Side chains at the interface of a minibinder and a septum formation-related domain

The surface this 63-residue minibinder covers belongs to a septum formation-related domain-containing protein from Actinomycetes. One part is a stretch of strands and loops beside a hydrophobic patch, where the binder lays a short strand. The other is a face of valines and tyrosines with charged residues around it, where the binder rests its first helix. All structures and outcomes here are computed, with no affinity measurement behind them.

Target sequence: MARSTPTVAVTRAVVTSAALALALTGCSTVEDLFGNDDEGNEVERDEETDAVTEAVENAGIFNIQVGDCIGSFAPDDGGMVETVDMFPCEQEYEQQIFLITQISGDELPDDETLEQQVVDECVPAFEEFVGTPYGETSLRINYLSPSPESWEDDDRDIVCTAYDPEGPLTGSLEGSER

Starting binder: GKYQNNDSYEDRKNFELEYLSNELEKIIKDFIKSGGKDPEKTKKKYEKTLKEYEKYKKLYDEQ

This is the structural model for those sequences.
Amino acid sequence: MARSTPTVAVTRAVVTSAALALALTGCSTVEDLFGNDDEGNEVERDEETDAVTEAVENAGIFNIQVGDCIGSFAPDDGGMVETVDMFPCEQEYEQQIFLITQISGDELPDDETLEQQVVDECVPAFEEFVGTPYGETSLRINYLSPSPESWEDDDRDIVCTAYDPEGPLTGSLEGSER
Amino acid sequence: GKYQNNDSYEDRKNFELEYLSNELEKIIKDFIKSGGKDPEKTKKKYEKTLKEYEKYKKLYDEQ
Repeated sequence: MARSTPTVAVTRAVVTSAALALALTGCSTVEDLFGNDDEGNEVERDEETDAVTEAVENAGIFNIQVGDCIGSFAPDDGGMVETVDMFPCEQEYEQQIFLITQISGDELPDDETLEQQVVDECVPAFEEFVGTPYGETSLRINYLSPSPESWEDDDRDIVCTAYDPEGPLTGSLEGSER
Repeated sequence: GKYQNNDSYEDRKNFELEYLSNELEKIIKDFIKSGGKDPEKTKKKYEKTLKEYEKYKKLYDEQ
């Protein structure tokens, strides 16, 4: 019973150092291992607020953060989003990200279960971010969620955005009560 | 890496239908829990929500 502990601890430390250092350090070696570094243009951000400071076309989709003001999702032929345009929230934009959260578990939920989870995550988060209940605004919710294909690439994310069906937005929606 | 796009017309309709279905259920649950308080207010809220639900359901059937 105790024989696996020292070997497992050493093996876990080596795997943990390689995997966690690659995941935690954020160095170029980590990016090379996961192949994310060359997928899009660099994003300029304010050091204190993380707000995007200059408009950028085709930023890599994994550069997104809660609060980002972005263009429309532009899927490829397979329905997958690799890049997105990003804007300072003071400029015109199509949608603002108000939640990025993860699905847990070993298997992708079926479509109905996934849809329910997206609603259950996005709708309360919308009210918290904007300050207005979803049923009391003309703003609408858009989202990204995993597919069987992206799940196999370790996509576990639900991304919730707010948009105005009447046209582009300006100014952050956070706390706006719009 | 890539994310799956759920920005199709069908996905947006399904999101709204699921949300509105939850709201309809909540309206009935809250009315029952209150012991039937404010039946006219509840009826108005339910009818408004149902009208929105039917609006989104119809959008699926248009060409």

At the start, binder Y3 lies in the patch formed by target I61, F62, L144 and V159. On the helix, binder F15 and Y19 cover target V123 and Y134, and binder E16 pairs with target R140. Each mutant is built on and compared with the reference, meaning the best design so far.

Q: What does Y3H do in the binder's strand?

A: Predicted binding is about the same, so Y3 stays. The tyrosine fills the hydrophobic patch and hydrogen bonds to target D157. Histidine sits instead by target G79 and S147 and pairs its backbone with S145, an arrangement that may make up for leaving the patch.

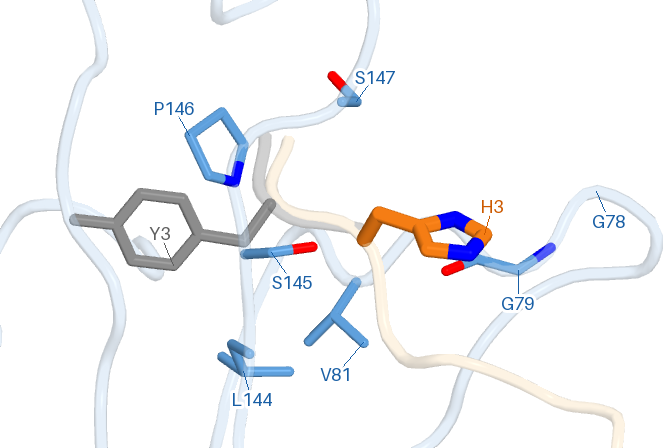
Y3H near target G79, V81, S145 and S147, with the old side chain gray, the new one orange and target residues blue. The close-ups each come from a single predicted structure, whose polar contacts are dashed; only those that persist from model to model count as bonds in the text.

Q: How does N6Y fare in the loop after the strand?

A: It is computed to be neutral and is not kept. Asparagine touches target Y143 and hydrogen bonds to S145, while tyrosine finds no lasting partner. Binder N5 picks up a bond to S145, which may cover the loss.

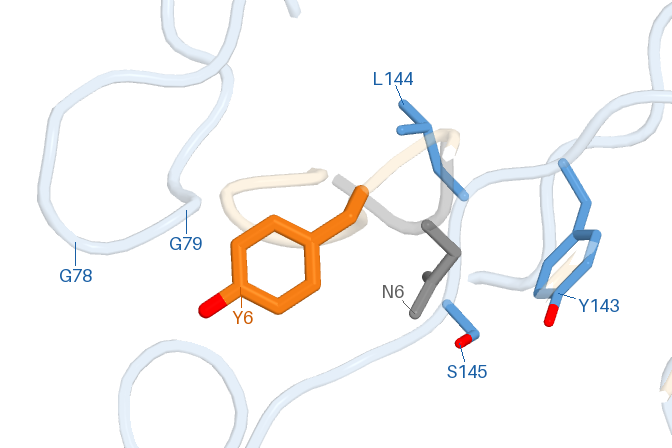
N6Y beside target Y143, L144 and S145.

Q: What happens with E18T on the helix?

A: This is a predicted gain, and the mutant becomes the reference. Threonine gives up the glutamate's hydrogen bond to target Q116 but lies against E115, Q116 and V119, and binder N22 now bonds to Q116. Removing a negative charge near target E115 plausibly helps. The strand also sits differently in this model, with binder K2 in the hydrophobic patch and Y3 over by target P146.

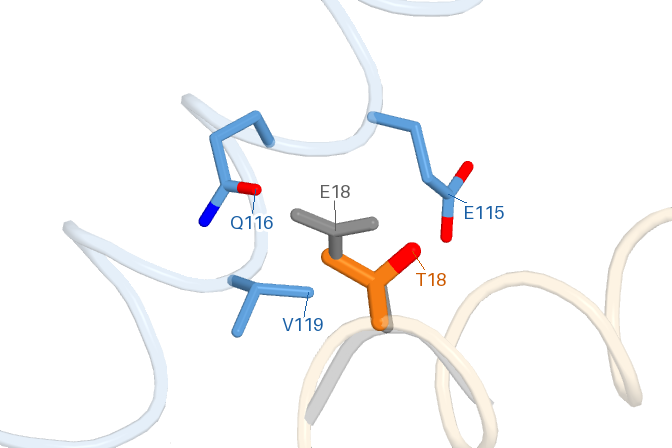
E18T with target E115, Q116 and V119.

Q: What about Y19M, one residue along?

A: The mutant is predicted to bind worse, so Y19 remains. Methionine still touches target V123 and Y134 and adds V119 and I141, but it cannot make the tyrosine's hydrogen bond to the G135 backbone. The extra nonpolar contact apparently does not replace a ring tipped with a hydroxyl.

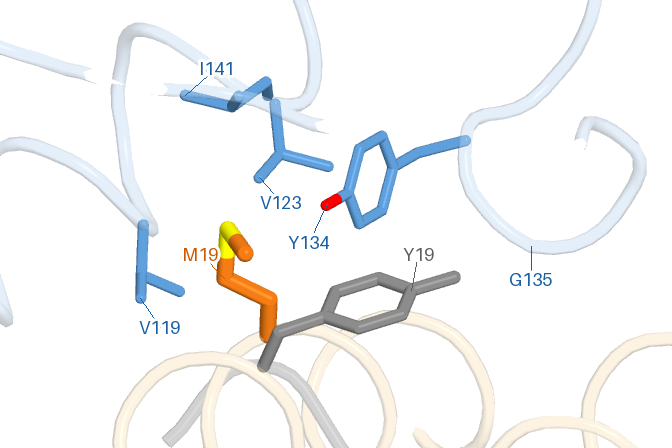
Y19M among target V119, V123, Y134, G135 and I141.

Q: How do R12W and F15L do together?

A: The pair is expected to reduce affinity and is dropped. Tryptophan leans on target R140 and loses the arginine's hydrogen bond to Y163. Leucine keeps target V118, V119 and I141 but falls short of V123, Y134 and Y143, which phenylalanine reaches. Either edit could be responsible.

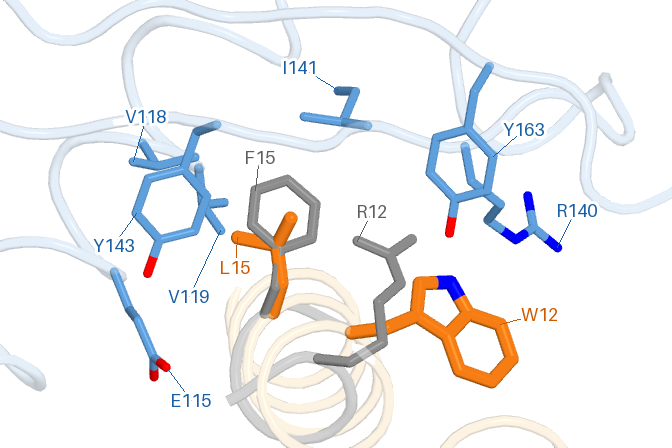
R12W and F15L with target V118, V119, R140, I141 and Y163.

Q: What comes of combining K2L and N14K?

A: Little changes in predicted binding, and neither edit is kept. K2 spans the hydrophobic patch and forms a salt bridge with target D157, whereas leucine lies against M80 and E82. The pose shifts and binder Y3 returns to the patch, perhaps compensating. On the helix, the new lysine meets target E115, which N14 only grazes.

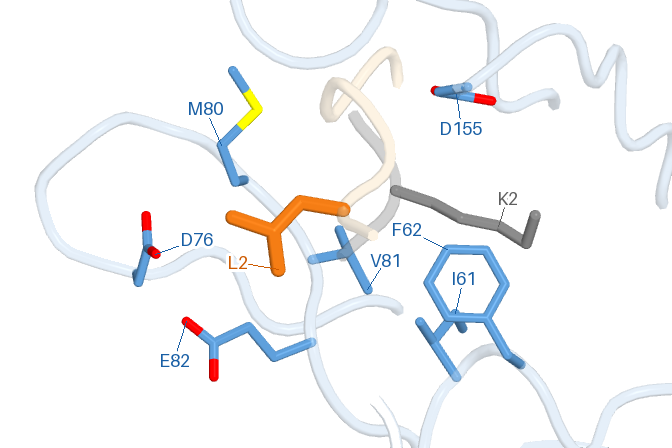
K2L near target I61, F62, M80 and E82.

Q: What does the charge reversal E16K do?

A: It brings a large predicted loss, so E16 stays. Glutamate hydrogen bonds to target Y134 and forms a salt bridge with R140. The mutant cannot be placed reliably on the target, so its contacts are unknown, but trading attraction to R140 for repulsion is a likely cause.

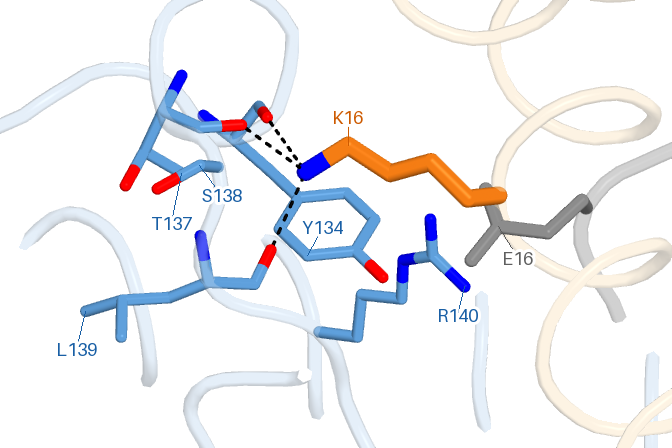
E16K with target Y134, S138 and R140.

Q: How does F15M compare with the reference?

A: It is computed to be unfavorable and is set aside. Methionine retains target V118, Y134, I141 and Y143 but loses V119 and V123. The pose also moves, drawing binder K2 off target I61 and F62. A flexible chain seems to fill the site less well than a broad ring.

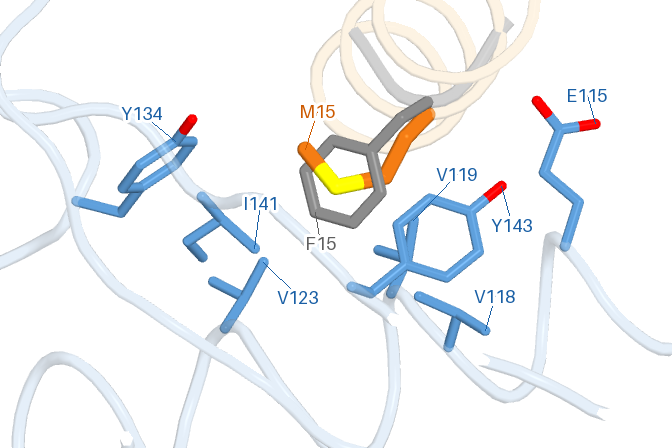
F15M among target V118, V119, V123, Y134, I141 and Y143.

Q: And F15K at the same position?

A: This mutant is predicted to bind far worse, and F15 is retained. No dependable bound structure emerges. Phenylalanine sits among nonpolar and aromatic target side chains, where burying a lysine's charge would probably be costly.

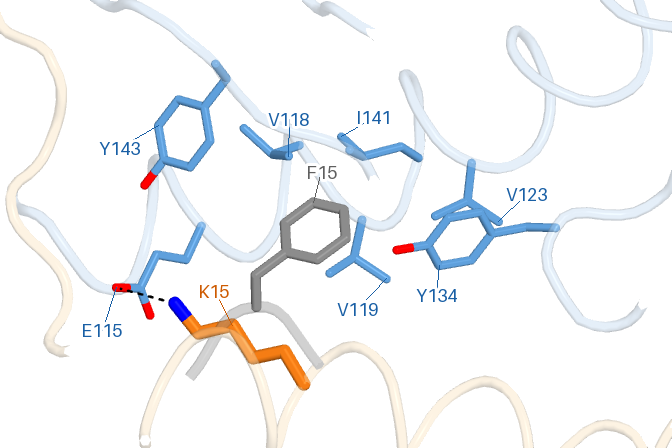
F15K with target E115, V119, V123, I141 and Y143.

Q: What is the effect of Y3N?

A: The result is a predicted loss, leaving the reference as it is. Asparagine preserves the backbone pairing with target S145 and the contact with S147, but lacks the tyrosine's reach to G79, M80 and P146. Since histidine is tolerated in the starting design, a ring may be what matters here.

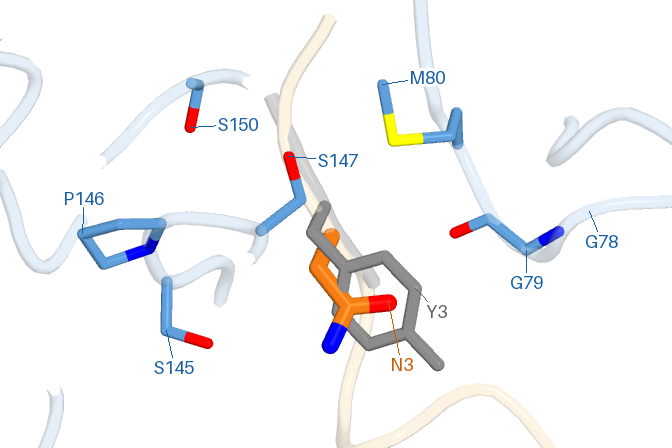
Y3N beside target G79, M80, S145, P146 and S147.

Q: Where does K2T with E16R land?

A: Together they are expected to reduce affinity sharply, and both are discarded. Threonine lies by target M80 and E82, outside the hydrophobic patch, as the pose shifts. Arginine keeps a hydrogen bond to target Y134 but puts its positive charge next to R140. That echoes E16K, although this mutant does not separate the two edits.

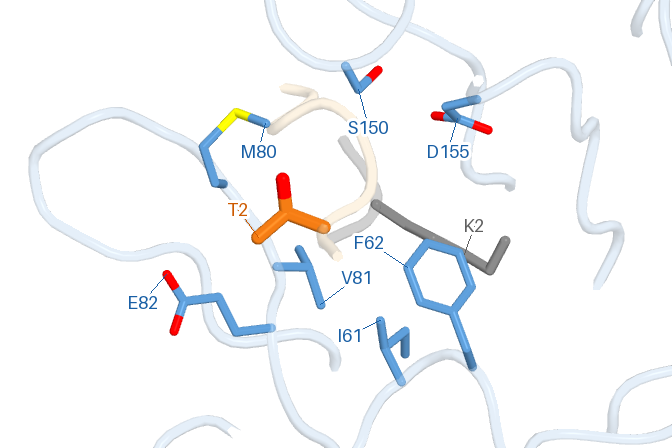
K2T near target I61, F62, M80 and E82.

Q: What does G1Q do at the binder's N-terminus?

A: Predicted affinity holds level, and G1 stays. Glycine only brushes the target, and glutamine makes no persistent contact. The pose shifts, with binder K2 leaving target I61 and F62 and binder Y3 reaching L144, which suggests this end can settle in several comparable ways.

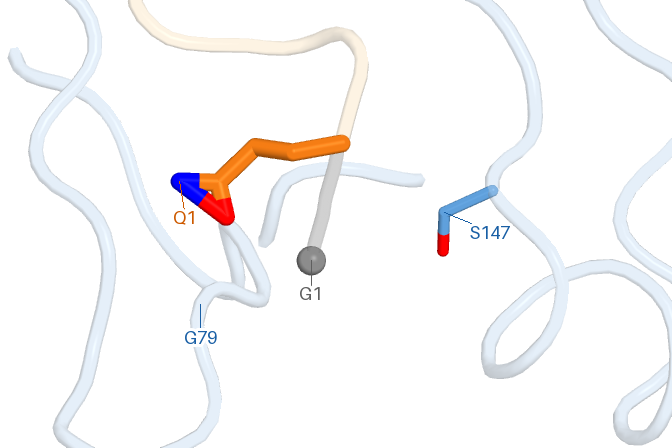
G1Q near target G79 and S147, with the old binder laid onto the new pose.

Q: How does K13L fare on the helix?

A: It is predicted to bind better and joins E18T in the reference. Neither side chain has a steady hold on the target, so direct contacts do not explain the gain. Elsewhere, binder Y3 takes over from K2 against target L144 and in the backbone pairing with V81.

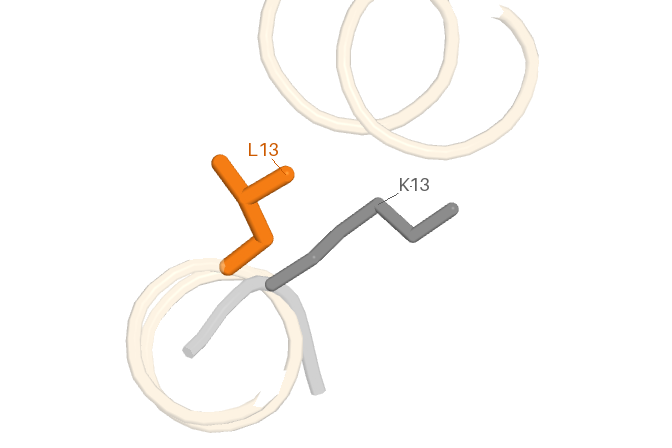
K13L, with no target residue close enough to be drawn.

Q: What follows from D7N in the loop?

A: The edit is neutral in the prediction and is left out. Both aspartate and asparagine hydrogen bond to target N142, though asparagine is less snug against it. The negative charge appears dispensable.

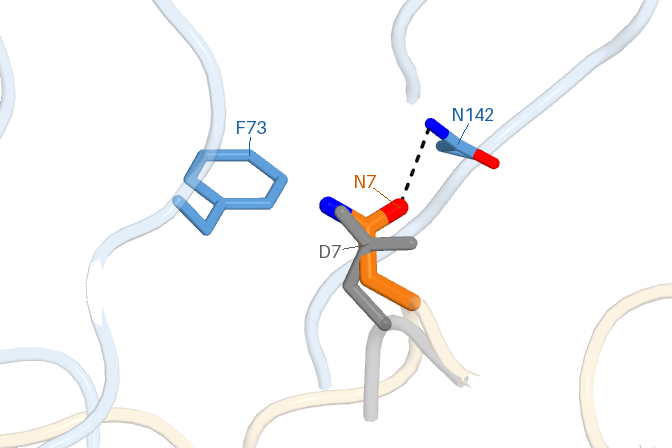
D7N with target F73 and N142.

Q: What about R12F?

A: Computed binding is essentially unchanged, so R12 remains. Phenylalanine exchanges the hydrogen bond to target Y163 for contact with R140, and the pose shifts to put binder K2 back against target L144. The Y163 bond therefore seems replaceable.

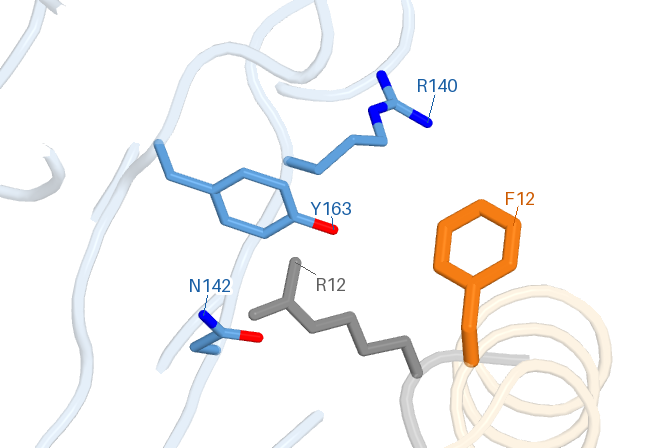
R12F near target R140, N142 and Y163.

Q: How does N14S do?

A: It is expected to enhance affinity and is carried forward. Asparagine hardly reaches target E115, while serine hydrogen bonds to it. A hydroxyl is a good donor to a carboxylate, which may explain the gain, though binder K2 also acquires salt bridges with target D76 and E82.

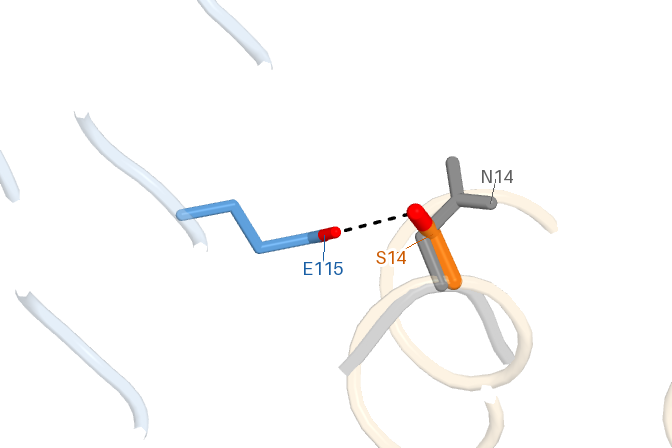
N14S beside target E115.

Q: What happens with F15N?

A: This is computed to be strongly unfavorable, and the reference stands. The mutant has no trustworthy placement on the target. A small polar amide is presumably a poor match for the surface of target V119, V123 and I141 that phenylalanine covers.

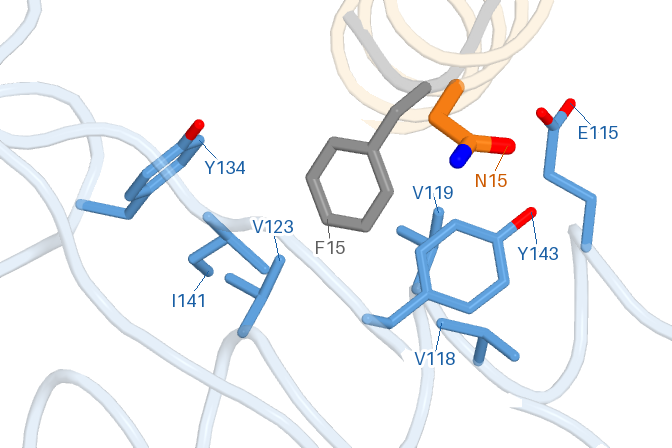
F15N laid onto the earlier design's pose, among target V119, V123, Y134, I141 and Y143.

Q: What do K2A and N5S do together?

A: They give a predicted gain, and both enter the reference. Alanine stays against target M80 and E82 without the lysine's salt bridges. Serine loses the asparagine's contact with target V81, keeps P75 and the backbone pairing with G79, and adds a side-chain hydrogen bond to the G79 backbone. Binder Q4 and N6 gain bonds to the backbone of target G79 and Y143, respectively. The strand may be better seated, but neither edit can be credited alone.

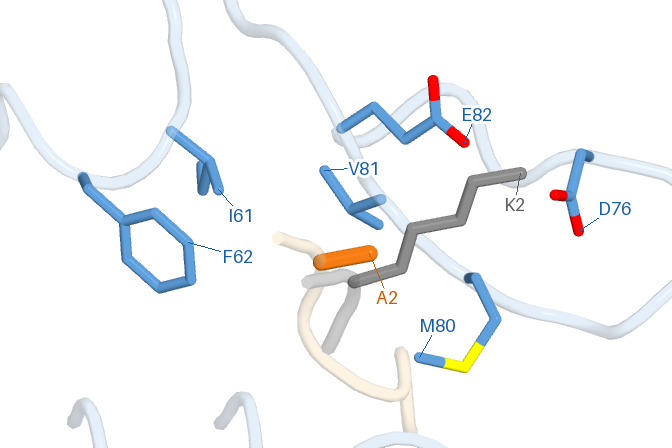
K2A near target D76, M80, V81 and E82.

The best design of the series carries K2A, N5S, K13L, N14S and E18T. It is predicted to bind far better than the start, and its interface is modelled with confidence.

Final binder: GAYQSNDSYEDRLSFELTYLSNELEKIIKDFIKSGGKDPEKTKKKYEKTLKEYEKYKKLYDEQ

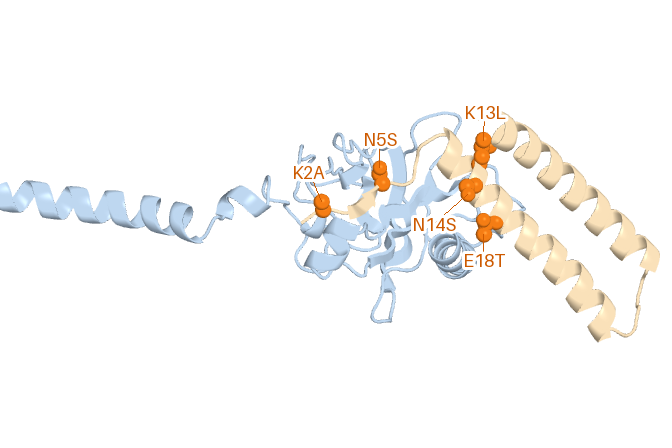
The whole final complex, with the target pale blue, the binder pale orange and side chains that differ from the start as orange spheres.

The predictions favor a binder helix anchored by F15, E16 and Y19. Position 15 calls for a broad hydrophobic ring against target V119, V123, Y134, I141 and Y143. Position 16 calls for a negative charge facing target R140, and position 19 for a tyrosine that can reach the target's G135 backbone. Near target E115 and Q116, small hydroxyl-bearing residues are preferred at binder positions 14 and 18. Leucine is favored over lysine at 13, for reasons the contacts leave open.

Along the binder's strand, the models favor backbone pairing with the target, a ring at position 3, and alanine at 2 together with serine at 5. Positions 1, 6, 7 and 12 tolerate the single edits tried. The changes to avoid are a charged or polar residue at 15 and a positive charge at 16, followed by methionine in place of the ring at 15 or 19 and asparagine at 3.